# Designing an antibody against a DUF4936 protein

The target is a DUF4936 domain-containing protein from Rhodocyclales, possibly one domain of a larger protein, and the binder is an antibody Fv. The site combines loops, helices and strands. All structures and binding effects here are computational predictions, with no experimental measurements behind them.

Target: MNLSHYYIYYPVRIGLEADLARALYNALAELQAQTGIAGRVLRKADDPWTWMEIYENVTDVPAFDAALEQAIEHHGLLRFVDEGGRRHTERFVPCA

Starting antibody: VH: DVQLQESGPSLVKPSQTLSLTCSVTGDPLDFDLLSWIRKFPGNRLEYMGYVYLNGRTGYNPSLKSRISITRDTSKNQYYLDLNSVTTEDTATYYCANSGFDYWGQGTLVTVSA VL: DIVLTQSPATLSVTPGNSVSLSCRASQSIGDLLHWYQQKSHESPRLLIKFASSLMSGIPSRFSGSGSGTDFTLSINSVETEDFGMYFCQQTYSKHFTFGGGTKLEIK

Backbone model:
């Protein structure tokens, strides 16, 4: 079974952190309802404007990618990415 | 809900330092920066700067060498210091949360000889 | 700096009529434009975020539109409680700026 694990990080626009937190709570709920994947959100400890979304144990990558893209659009998540930044998506699989 | 309240002197002499306190009560500012904004006579608003809970700041370039925004997390207080004031710094000073949905009531500071 | 130009500077209206207030940005700011109301001796009150998202507790006669450089705040059927100053604000850049304001006054 090939499980995929997503680590998505980006710089957040100053002053919009509370708005992003609300948008992400709604996006995570949508993704869980559609895919069964419970996401997590973290802030970088020494740099509070870098945020990370984590989605682990994904078995259907194409379906999850489509659901994630839809959630990003539905909840306007790109507006929160700081000027000149982007969402950095890293997908990992087990070494063995 | 968050409650914010500004306090400090209402009259400051030119060349002195204007020092204000924002006291935060109610819900904590978990994700928030604290901002300072001022309104001049004539209804012009100016964003002054912010401080995060970790102490990082960003300042309006026009105030850069005169302004200092700090905080004391143990007291839930945030501070504005504006050095070398002139009569042009006469304004009502506000603190606000990062979402700008909670503002203090404002405090009028007059700079006069 | 991103300059926000509000027009008109003053708008006189009879209660019951509808009005539109303009805010123009000196560069594209997407939808990162927010609207505030400030009545005499009060703090600013956030009405609309992200150009068009009405804040909780704000009457539905308020609405916002636009993106990029041109933004509009509309008030359907102005009520006496709506008179005061209206400001736009951008949070696209790290140096937040406000427009010069529009005074809404009774005709």
């Amino acid at each position: 079974m090939n499980l995929s694990h997503y680590y998505i990080y980006y710089p957040v626009r100053i002053g919009l952190e509370a708005d992003l937190a609300r948008a992400l709570y709604n996006a995570l709920a949508e993704l869980q309802a559609q895919t069964g994947i419970a996401g997590r959100v973290l802030r970088k400890a020494d740099d509070p404007w870098t945020w990370m979304e984590i989605y682990e144990n994904v078995t259907d990558v194409p379906a999850f990618d489509a659901a994630l893209e839809q959630a990003i659009e539905h909840h306007g998540l790109l507006r929160f990415v700081d000027e000149g930044g982007r969402r950095h998506t890293e997908r990992f699989v087990p070494c063995a | 809900d968050v409650q914010l309240q500004e306090s400090g002197p209402s009259l400051v002499k030119p060349s002195q330092t204007l020092s204000l306190t924002c006291s935060v009560t109610g819900d904590p500012l978990d994700f928030d920066l604290l901002s300072w904004i001022r309104k001049f006579p004539g209804n012009r608003l100016e964003y002054m700067g912010y401080v995060y809970l970790n102490g990082r700041t960003g300042y309006n370039p026009s105030l850069k060498s005169r302004i200092s925004i700090t905080r004391d997390t143990s007291k839930n207080q945030y501070y504005l210091d504006l050095n070398s004031v002139t009569t042009e710094d006469t304004a009502t000073y506000y603190c606000a949360n990062s979402g700008f949905d909670y503002w203090g009531q404002g405090t009028l500071v007059t700079v006069s000889a | 700096d991103i300059v926000l130009t509000q027009s008109p500077a003053t708008l006189s209206v009879t209660p019951g009529n509808s009005v539109s207030l303009s805010c123009r940005a000196s560069q594209s700011i997407g939808d990162l434009l927010h609207w505030y109301q400030q009545k005499s001796h009060e703090s600013p009150r956030l009405l609309i975020k992200f150009a068009s998202s009405l804040m909780s507790g704000i009457p539905s006669r308020f609405s916002g539109s636009g993106s990029g450089t041109d933004f509009t705040l509309s008030i359907n059927s102005v009520e006496t409680e709506d008179f005061g100053m209206y400001f736009c604000q951008q949070t696209y850049s790290k140096h937040f700026t406000f427009g010069g304001g529009t005074k809404l006054e009774i005709k």

Numbering is sequential along each chain. On the target, the site centers on the stretch from Arg13 to Arg22, flanked by Arg43 to Trp51 and by Arg79 to Glu83. Antibody residues are labelled heavy-chain or light-chain, and the residues they contact are always the target's. Each mutant is compared with the parent sequence, meaning the best design so far.

## Mutant 1

What happens with heavy-chain Tyr52→His / light-chain Phe50→Gly? The tyrosine lies against Ile14, Pro48 and Trp49 and hydrogen-bonds to Glu17. The phenylalanine covers Leu16, Asp19, Arg79 and Phe80.

Result: The mutant ranks far lower, with no reliable pose. Shrinking both aromatics probably removes too much packing.

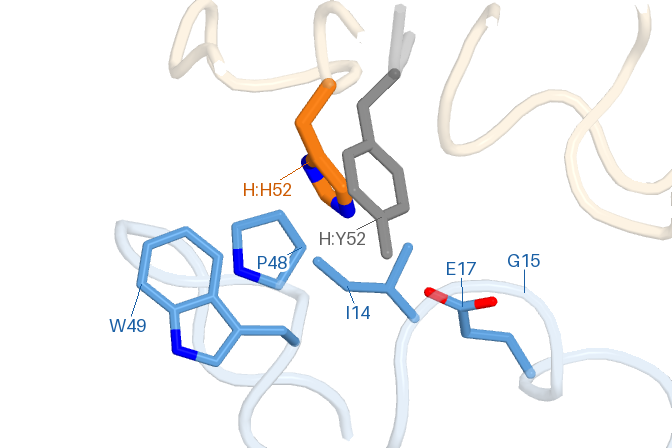
Heavy-chain Tyr52→His near target Ile14, Glu17, Pro48 and Trp49, with the old side chain gray, the new one orange and target residues blue. These views use one predicted model apiece and draw its polar contacts as dashes; the discussion ignores those that don't recur across predictions.

## Mutant 2

What about heavy-chain Asp32→Glu / Asn54→Asp? Asp32 has no steady contact, and Asn54 grazes Asp46 and Pro48.

Result: The ranking hardly moves. The longer glutamate forms a salt bridge with Arg43, but heavy-chain Phe31 loses packing, which may cancel the gain.

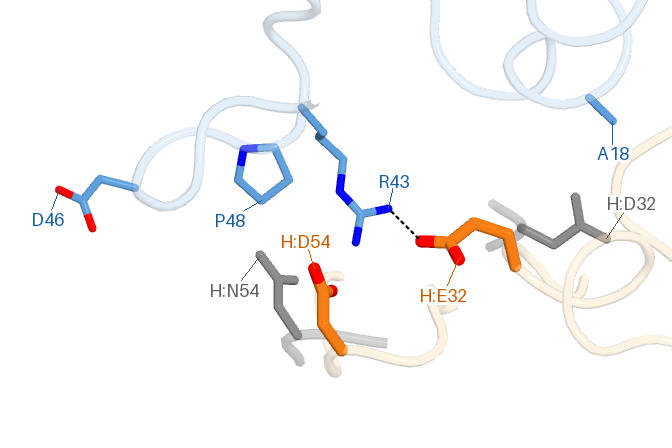
Heavy-chain Asp32→Glu / Asn54→Asp near target Arg43, Asp46 and Pro48.

## Mutant 3

How does light-chain Phe50→Pro / Tyr92→Leu fare? Phe50 covers the patch around Phe80. Tyr92 touches Arg13 and Glu83, and its backbone hydrogen-bonds to Arg13.

Result: Predicted binding is much worse, and no dependable pose emerges. Either lost ring could be responsible, and proline may also distort its loop.

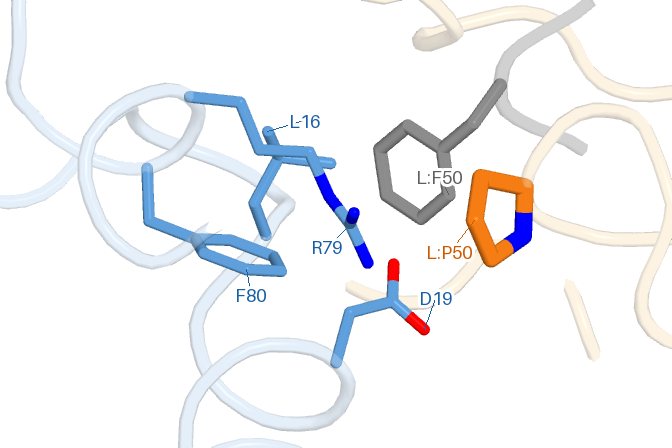
Light-chain Phe50→Pro near target Leu16, Asp19, Arg79 and Phe80.

## Mutant 4

What comes of heavy-chain Pro28→Leu / light-chain Phe96→Tyr? The proline makes no lasting contact, while the phenylalanine rests on Ile14.

Result: This mutant ranks higher and becomes the parent sequence. Tyr96 hydrogen-bonds to the Ile14 backbone, and heavy-chain Leu33 and Tyr52 engage Gly15. Leu28 stays off the target. A better fit around this exposed backbone may explain the gain, though neither mutation is tested alone.

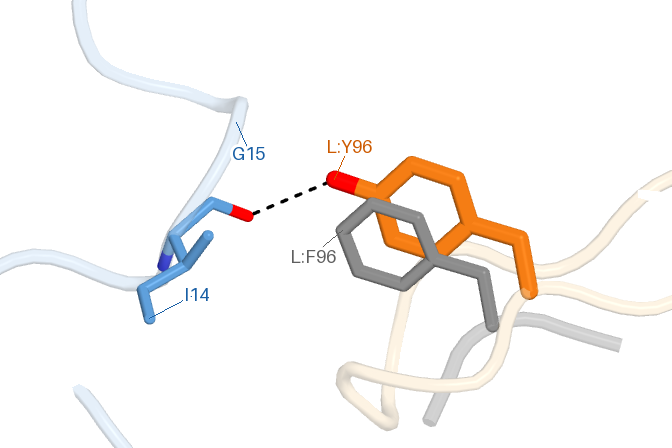
Light-chain Phe96→Tyr near target Ile14 and Gly15.

## Mutant 5

What does light-chain Leu32→Ser / Lys49→Asn do? Leu32 leans on Arg13 and Arg79, and the framework residue Lys49 forms a salt bridge with Asp19.

Result: It ranks much lower. Ser32 loses hold of the arginines, and Asn49 offers Asp19 only a neutral hydrogen bond. Lost packing and lost charge pairing may both contribute.

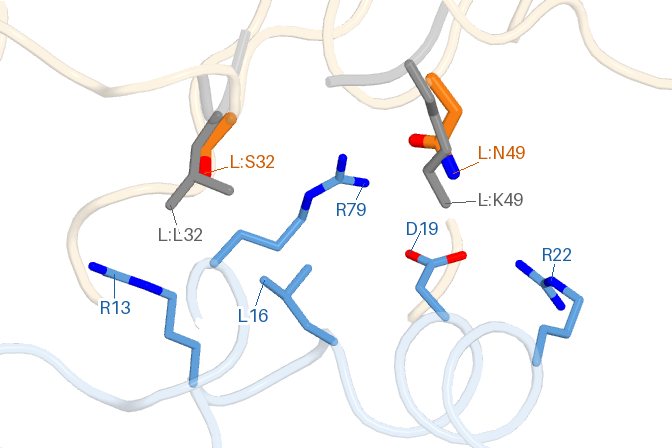
Light-chain Leu32→Ser / Lys49→Asn near target Arg13, Asp19 and Arg79.

## Mutant 6

How does the interface respond to heavy-chain Tyr50→Arg / Ser98→Glu? Tyr50 sits on Ile14, and Ser98 brushes Gly15 and Ala18.

Result: The mutant is predicted to bind worse. Arg50 still touches Ile14, and Glu98 hydrogen-bonds to the backbone of Glu17 and Ala18. Repulsion from Glu17, or a charge beside nonpolar Ile14, may outweigh those bonds.

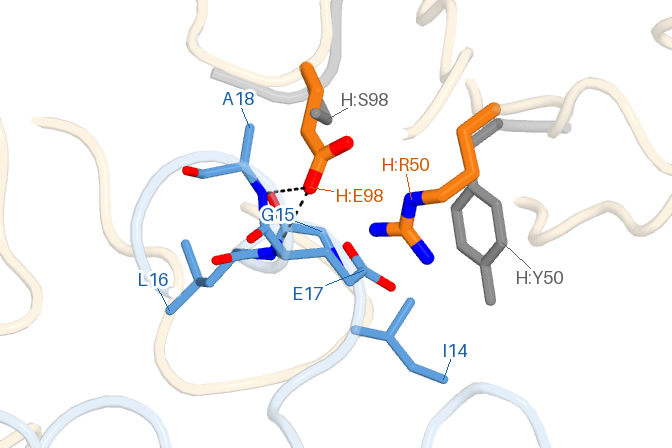
Heavy-chain Tyr50→Arg / Ser98→Glu near target Ile14, Gly15, Glu17 and Ala18.

## Mutant 7

What follows from heavy-chain Phe31→Trp / Tyr50→Ser? Phe31 contacts Glu17, Ala18, Ala21, Arg43 and Trp51, while Tyr50 meets Ile14.

Result: The ranking falls. Neither replacement holds a steady contact, perhaps because tryptophan is too bulky and serine too short.

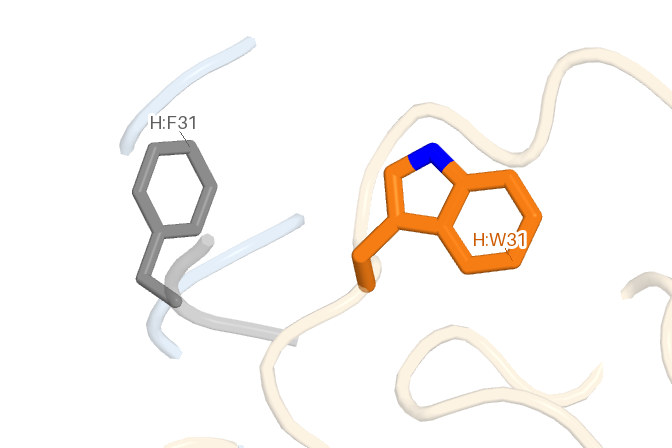
Heavy-chain Phe31→Trp, with the old binder laid onto the new pose and no target residue near enough to draw.

## Mutant 8

Does heavy-chain Leu28→Pro / Leu34→Phe matter? Neither leucine has a steady target contact.

Result: It ranks about level with the parent sequence. Both replacements also stay off the target, suggesting that Leu28 was not essential to mutant 4's gain.

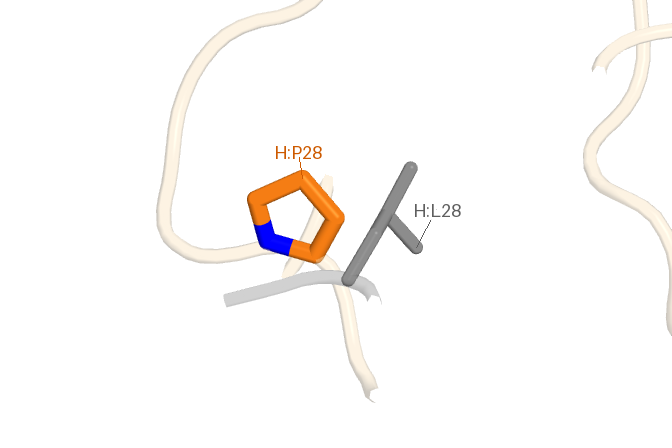
Heavy-chain Leu28→Pro, with no target residue close enough to draw.

## Mutant 9

Where does heavy-chain Phe31→Tyr / light-chain Leu32→Val land? The phenylalanine occupies the patch by Ala21 and Trp51, and the leucine touches Arg13 and Arg79.

Result: Predicted binding is essentially unchanged. Tyr31 keeps the ring's contacts, while Val32 only skims the arginines. Conservative swaps seem tolerated here.

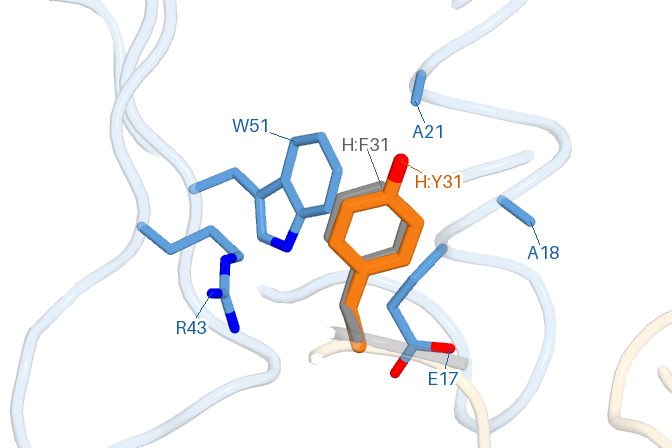
Heavy-chain Phe31→Tyr near target Glu17, Ala18, Ala21, Arg43 and Trp51.

## Mutant 10

What is the effect of heavy-chain Leu33→Ile / light-chain Tyr96→Ser? The leucine rests on Gly15, and the tyrosine bonds to the Ile14 backbone.

Result: The ranking is similar. Both contacts fade, but heavy-chain Arg56 gains a hydrogen bond to the Asp46 backbone and a salt bridge with Asp47, possibly compensating. Tyr96's bond appears dispensable.

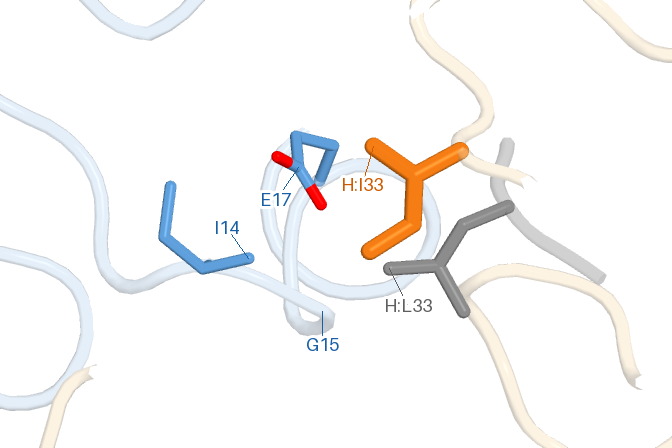
Heavy-chain Leu33→Ile near target Ile14, Gly15 and Glu17.

## Mutant 11

What does heavy-chain Asp32→Tyr / Phe100→Leu bring? Asp32 just reaches Ala18, and Phe100 has no steady contact.

Result: Predicted to bind better, this becomes the parent sequence. Tyr32 settles against Glu17, Ala18 and Trp51, partly displacing heavy-chain Phe31. The ring plausibly suits this patch, although Leu100, still off the target, could help indirectly.

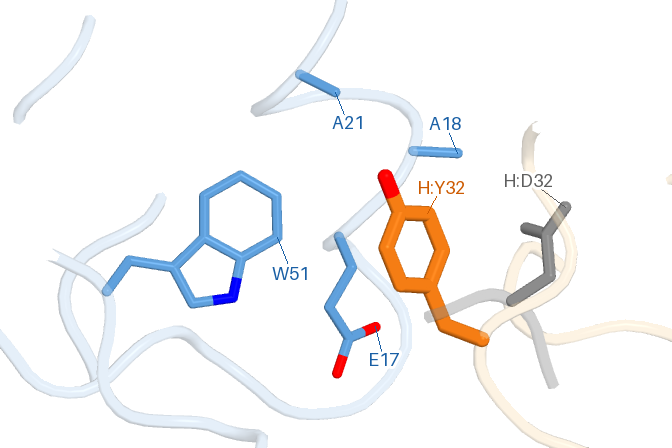
Heavy-chain Asp32→Tyr near target Glu17, Ala18, Ala21 and Trp51.

## Mutant 12

How does heavy-chain Tyr32→Lys / Ser98→Tyr compare? Tyr32 contacts Glu17, Ala18 and Trp51, and Ser98 now touches Gly15.

Result: It ranks far lower. Lys32 finds no steady partner, while Tyr98 hydrogen-bonds to the backbone of Ala18 and Asp19. A positive charge near the target's Arg43, or crowding by the new ring, may be the cost.

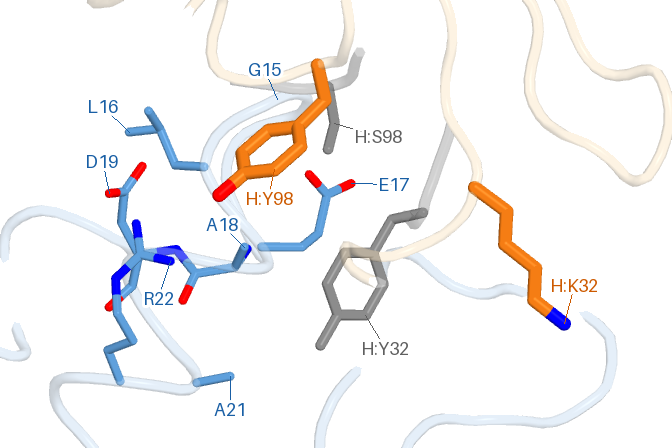
Heavy-chain Tyr32→Lys / Ser98→Tyr near target Gly15, Glu17, Ala18 and Asp19.

## Mutant 13

What happens with light-chain Phe50→Arg / Tyr96→Val? Phe50 spans Leu16, Asp19, Arg79 and Phe80, and Tyr96 bonds to the Ile14 backbone.

Result: Predicted binding is far worse. Arg50 pairs with Asp19 but sits near the like-charged Arg79 and abandons Leu16 and Phe80. Val96 barely reaches Ile14. Since mutant 10 tolerated losing Tyr96, the missing phenylalanine is the likelier cause.

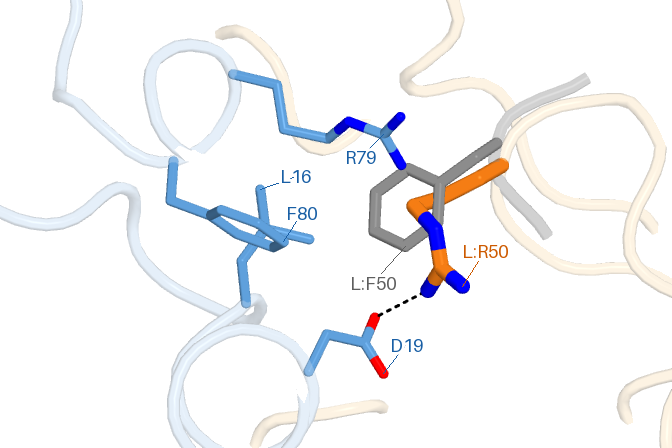
Light-chain Phe50→Arg near target Leu16, Asp19, Arg79 and Phe80.

## Mutant 14

What about heavy-chain Tyr50→Phe / light-chain Lys94→Asn? Both touch Ile14, and the lysine also forms a salt bridge with Asp82.

Result: No clear change in rank appears. The phenylalanine keeps the Ile14 packing, so the hydroxyl seems unnecessary. Asn94 hydrogen-bonds to Asp82 and the Ile14 backbone, perhaps making up for the salt bridge.

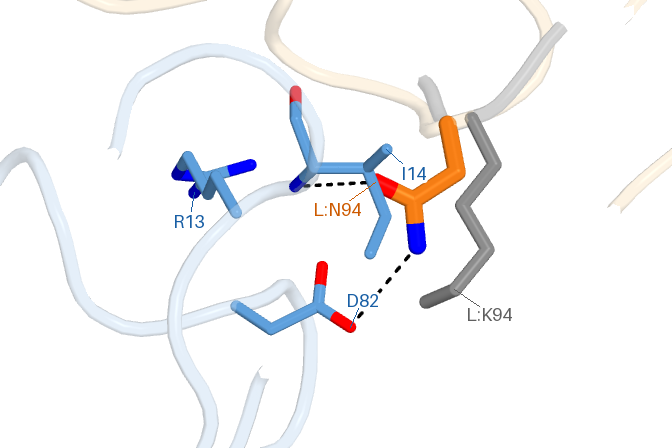
Light-chain Lys94→Asn near target Arg13, Ile14 and Asp82.

## Mutant 15

How does heavy-chain Tyr32→Arg / light-chain Leu32→Asp fare? The tyrosine lies against Glu17, Ala18 and Trp51, and the leucine against Arg13.

Result: The mutant ranks much lower and has no trustworthy pose. Each new charge has an opposite charge nearby on the target, but that may not repay burying it at a packing position.

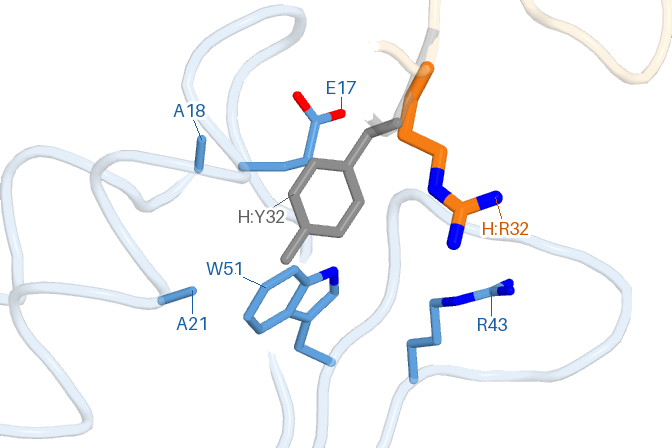
Heavy-chain Tyr32→Arg near target Glu17, Ala18, Arg43 and Trp51.

## Mutant 16

What comes of heavy-chain Tyr32→Asp / light-chain Met55→Gln? The tyrosine covers the patch by Trp51, while the methionine makes no steady contact.

Result: The two designs rank about equally. Asp32 only grazes Ala18, but heavy-chain Phe31 returns to Glu17 and Ala18, and heavy-chain Asp30 pairs with Arg43. Either ring can apparently fill this patch, so Tyr32 alone may not explain mutant 11.

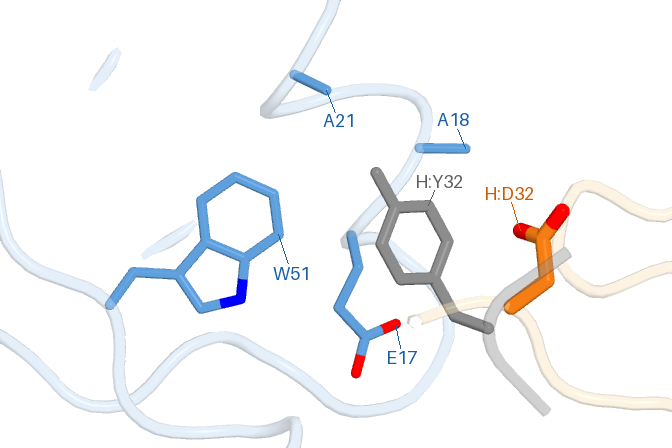
Heavy-chain Tyr32→Asp near target Glu17, Ala18, Ala21 and Trp51.

## Mutant 17

What does heavy-chain Leu34→Val / Leu53→Phe do? Neither leucine holds a steady contact with the target.

Result: It ranks higher and becomes the parent sequence. Phe53 reaches Arg43 and Pro48, whose side chains can both lie against an aromatic face. Heavy-chain Leu29 gains Ala18 and Ala21, and heavy-chain Tyr32 bonds to the Pro48 backbone. The broader packing probably helps, and Val34, still off the target, may help reshape the loop.

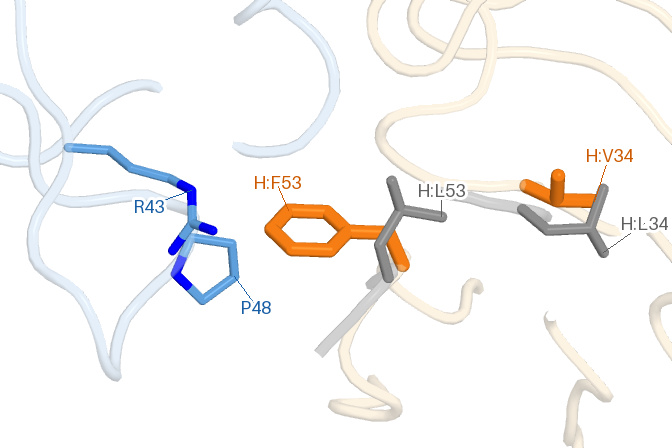
Heavy-chain Leu34→Val / Leu53→Phe near target Arg43 and Pro48.

## Mutant 18

What is the effect of heavy-chain Tyr50→Asp / Tyr52→Phe? Both tyrosines touch Ile14. Tyr52 also meets Pro48 and Trp49 and hydrogen-bonds to Glu17.

Result: Predicted binding is worse. Asp50 loses Ile14, while Phe52 keeps Ile14 and Trp49 but has no hydroxyl for Glu17. Either loss could account for the drop.

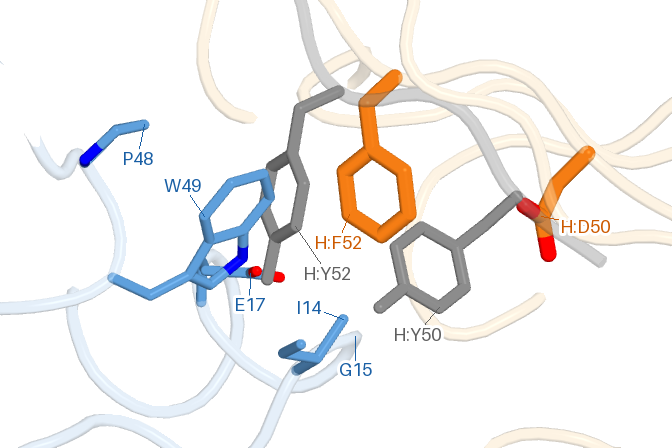
Heavy-chain Tyr50→Asp / Tyr52→Phe near target Ile14, Glu17, Pro48 and Trp49.

## The final design

Mutant 17 is the best overall, ranking far above the start with a confidently predicted interface. It carries heavy-chain Pro28→Leu / Asp32→Tyr / Leu34→Val / Leu53→Phe / Phe100→Leu and light-chain Phe96→Tyr.

Final antibody: VH: DVQLQESGPSLVKPSQTLSLTCSVTGDLLDFYLVSWIRKFPGNRLEYMGYVYFNGRTGYNPSLKSRISITRDTSKNQYYLDLNSVTTEDTATYYCANSGLDYWGQGTLVTVSA VL: DIVLTQSPATLSVTPGNSVSLSCRASQSIGDLLHWYQQKSHESPRLLIKFASSLMSGIPSRFSGSGSGTDFTLSINSVETEDFGMYFCQQTYSKHYTFGGGTKLEIK

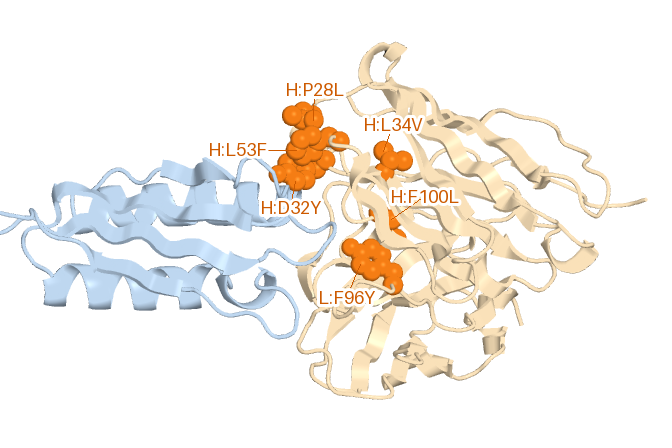
The final complex, with the target pale blue, the binder pale orange and side chains that differ from the start as orange spheres.

## What this target wants

The predictions favor broad aromatic packing edged with polar contacts, though mutations came in pairs and individual roles remain inferences.

On the heavy chain, they favor Tyr or Phe at 50 over the target's Ile14, and Tyr52 for both its ring and its bond to Glu17. A ring at 31 or 32 suits the patch by Trp51, and Phe53 extends the contact to Arg43 and Pro48.

On the light chain, they favor Phe50 against Arg79 and Phe80, a nonpolar residue at 32 beside Arg13, and Lys49 opposite Asp19. Tyr92 also lies along Arg13, while 94 and 96 appear more forgiving.

The predictions argue against giving up the ring at position 50 of either chain, a positive charge at heavy-chain 32, Glu or Tyr at heavy-chain 98, and a small polar residue at light-chain 32. A new salt bridge or hydrogen bond is generally not predicted to make up for lost packing.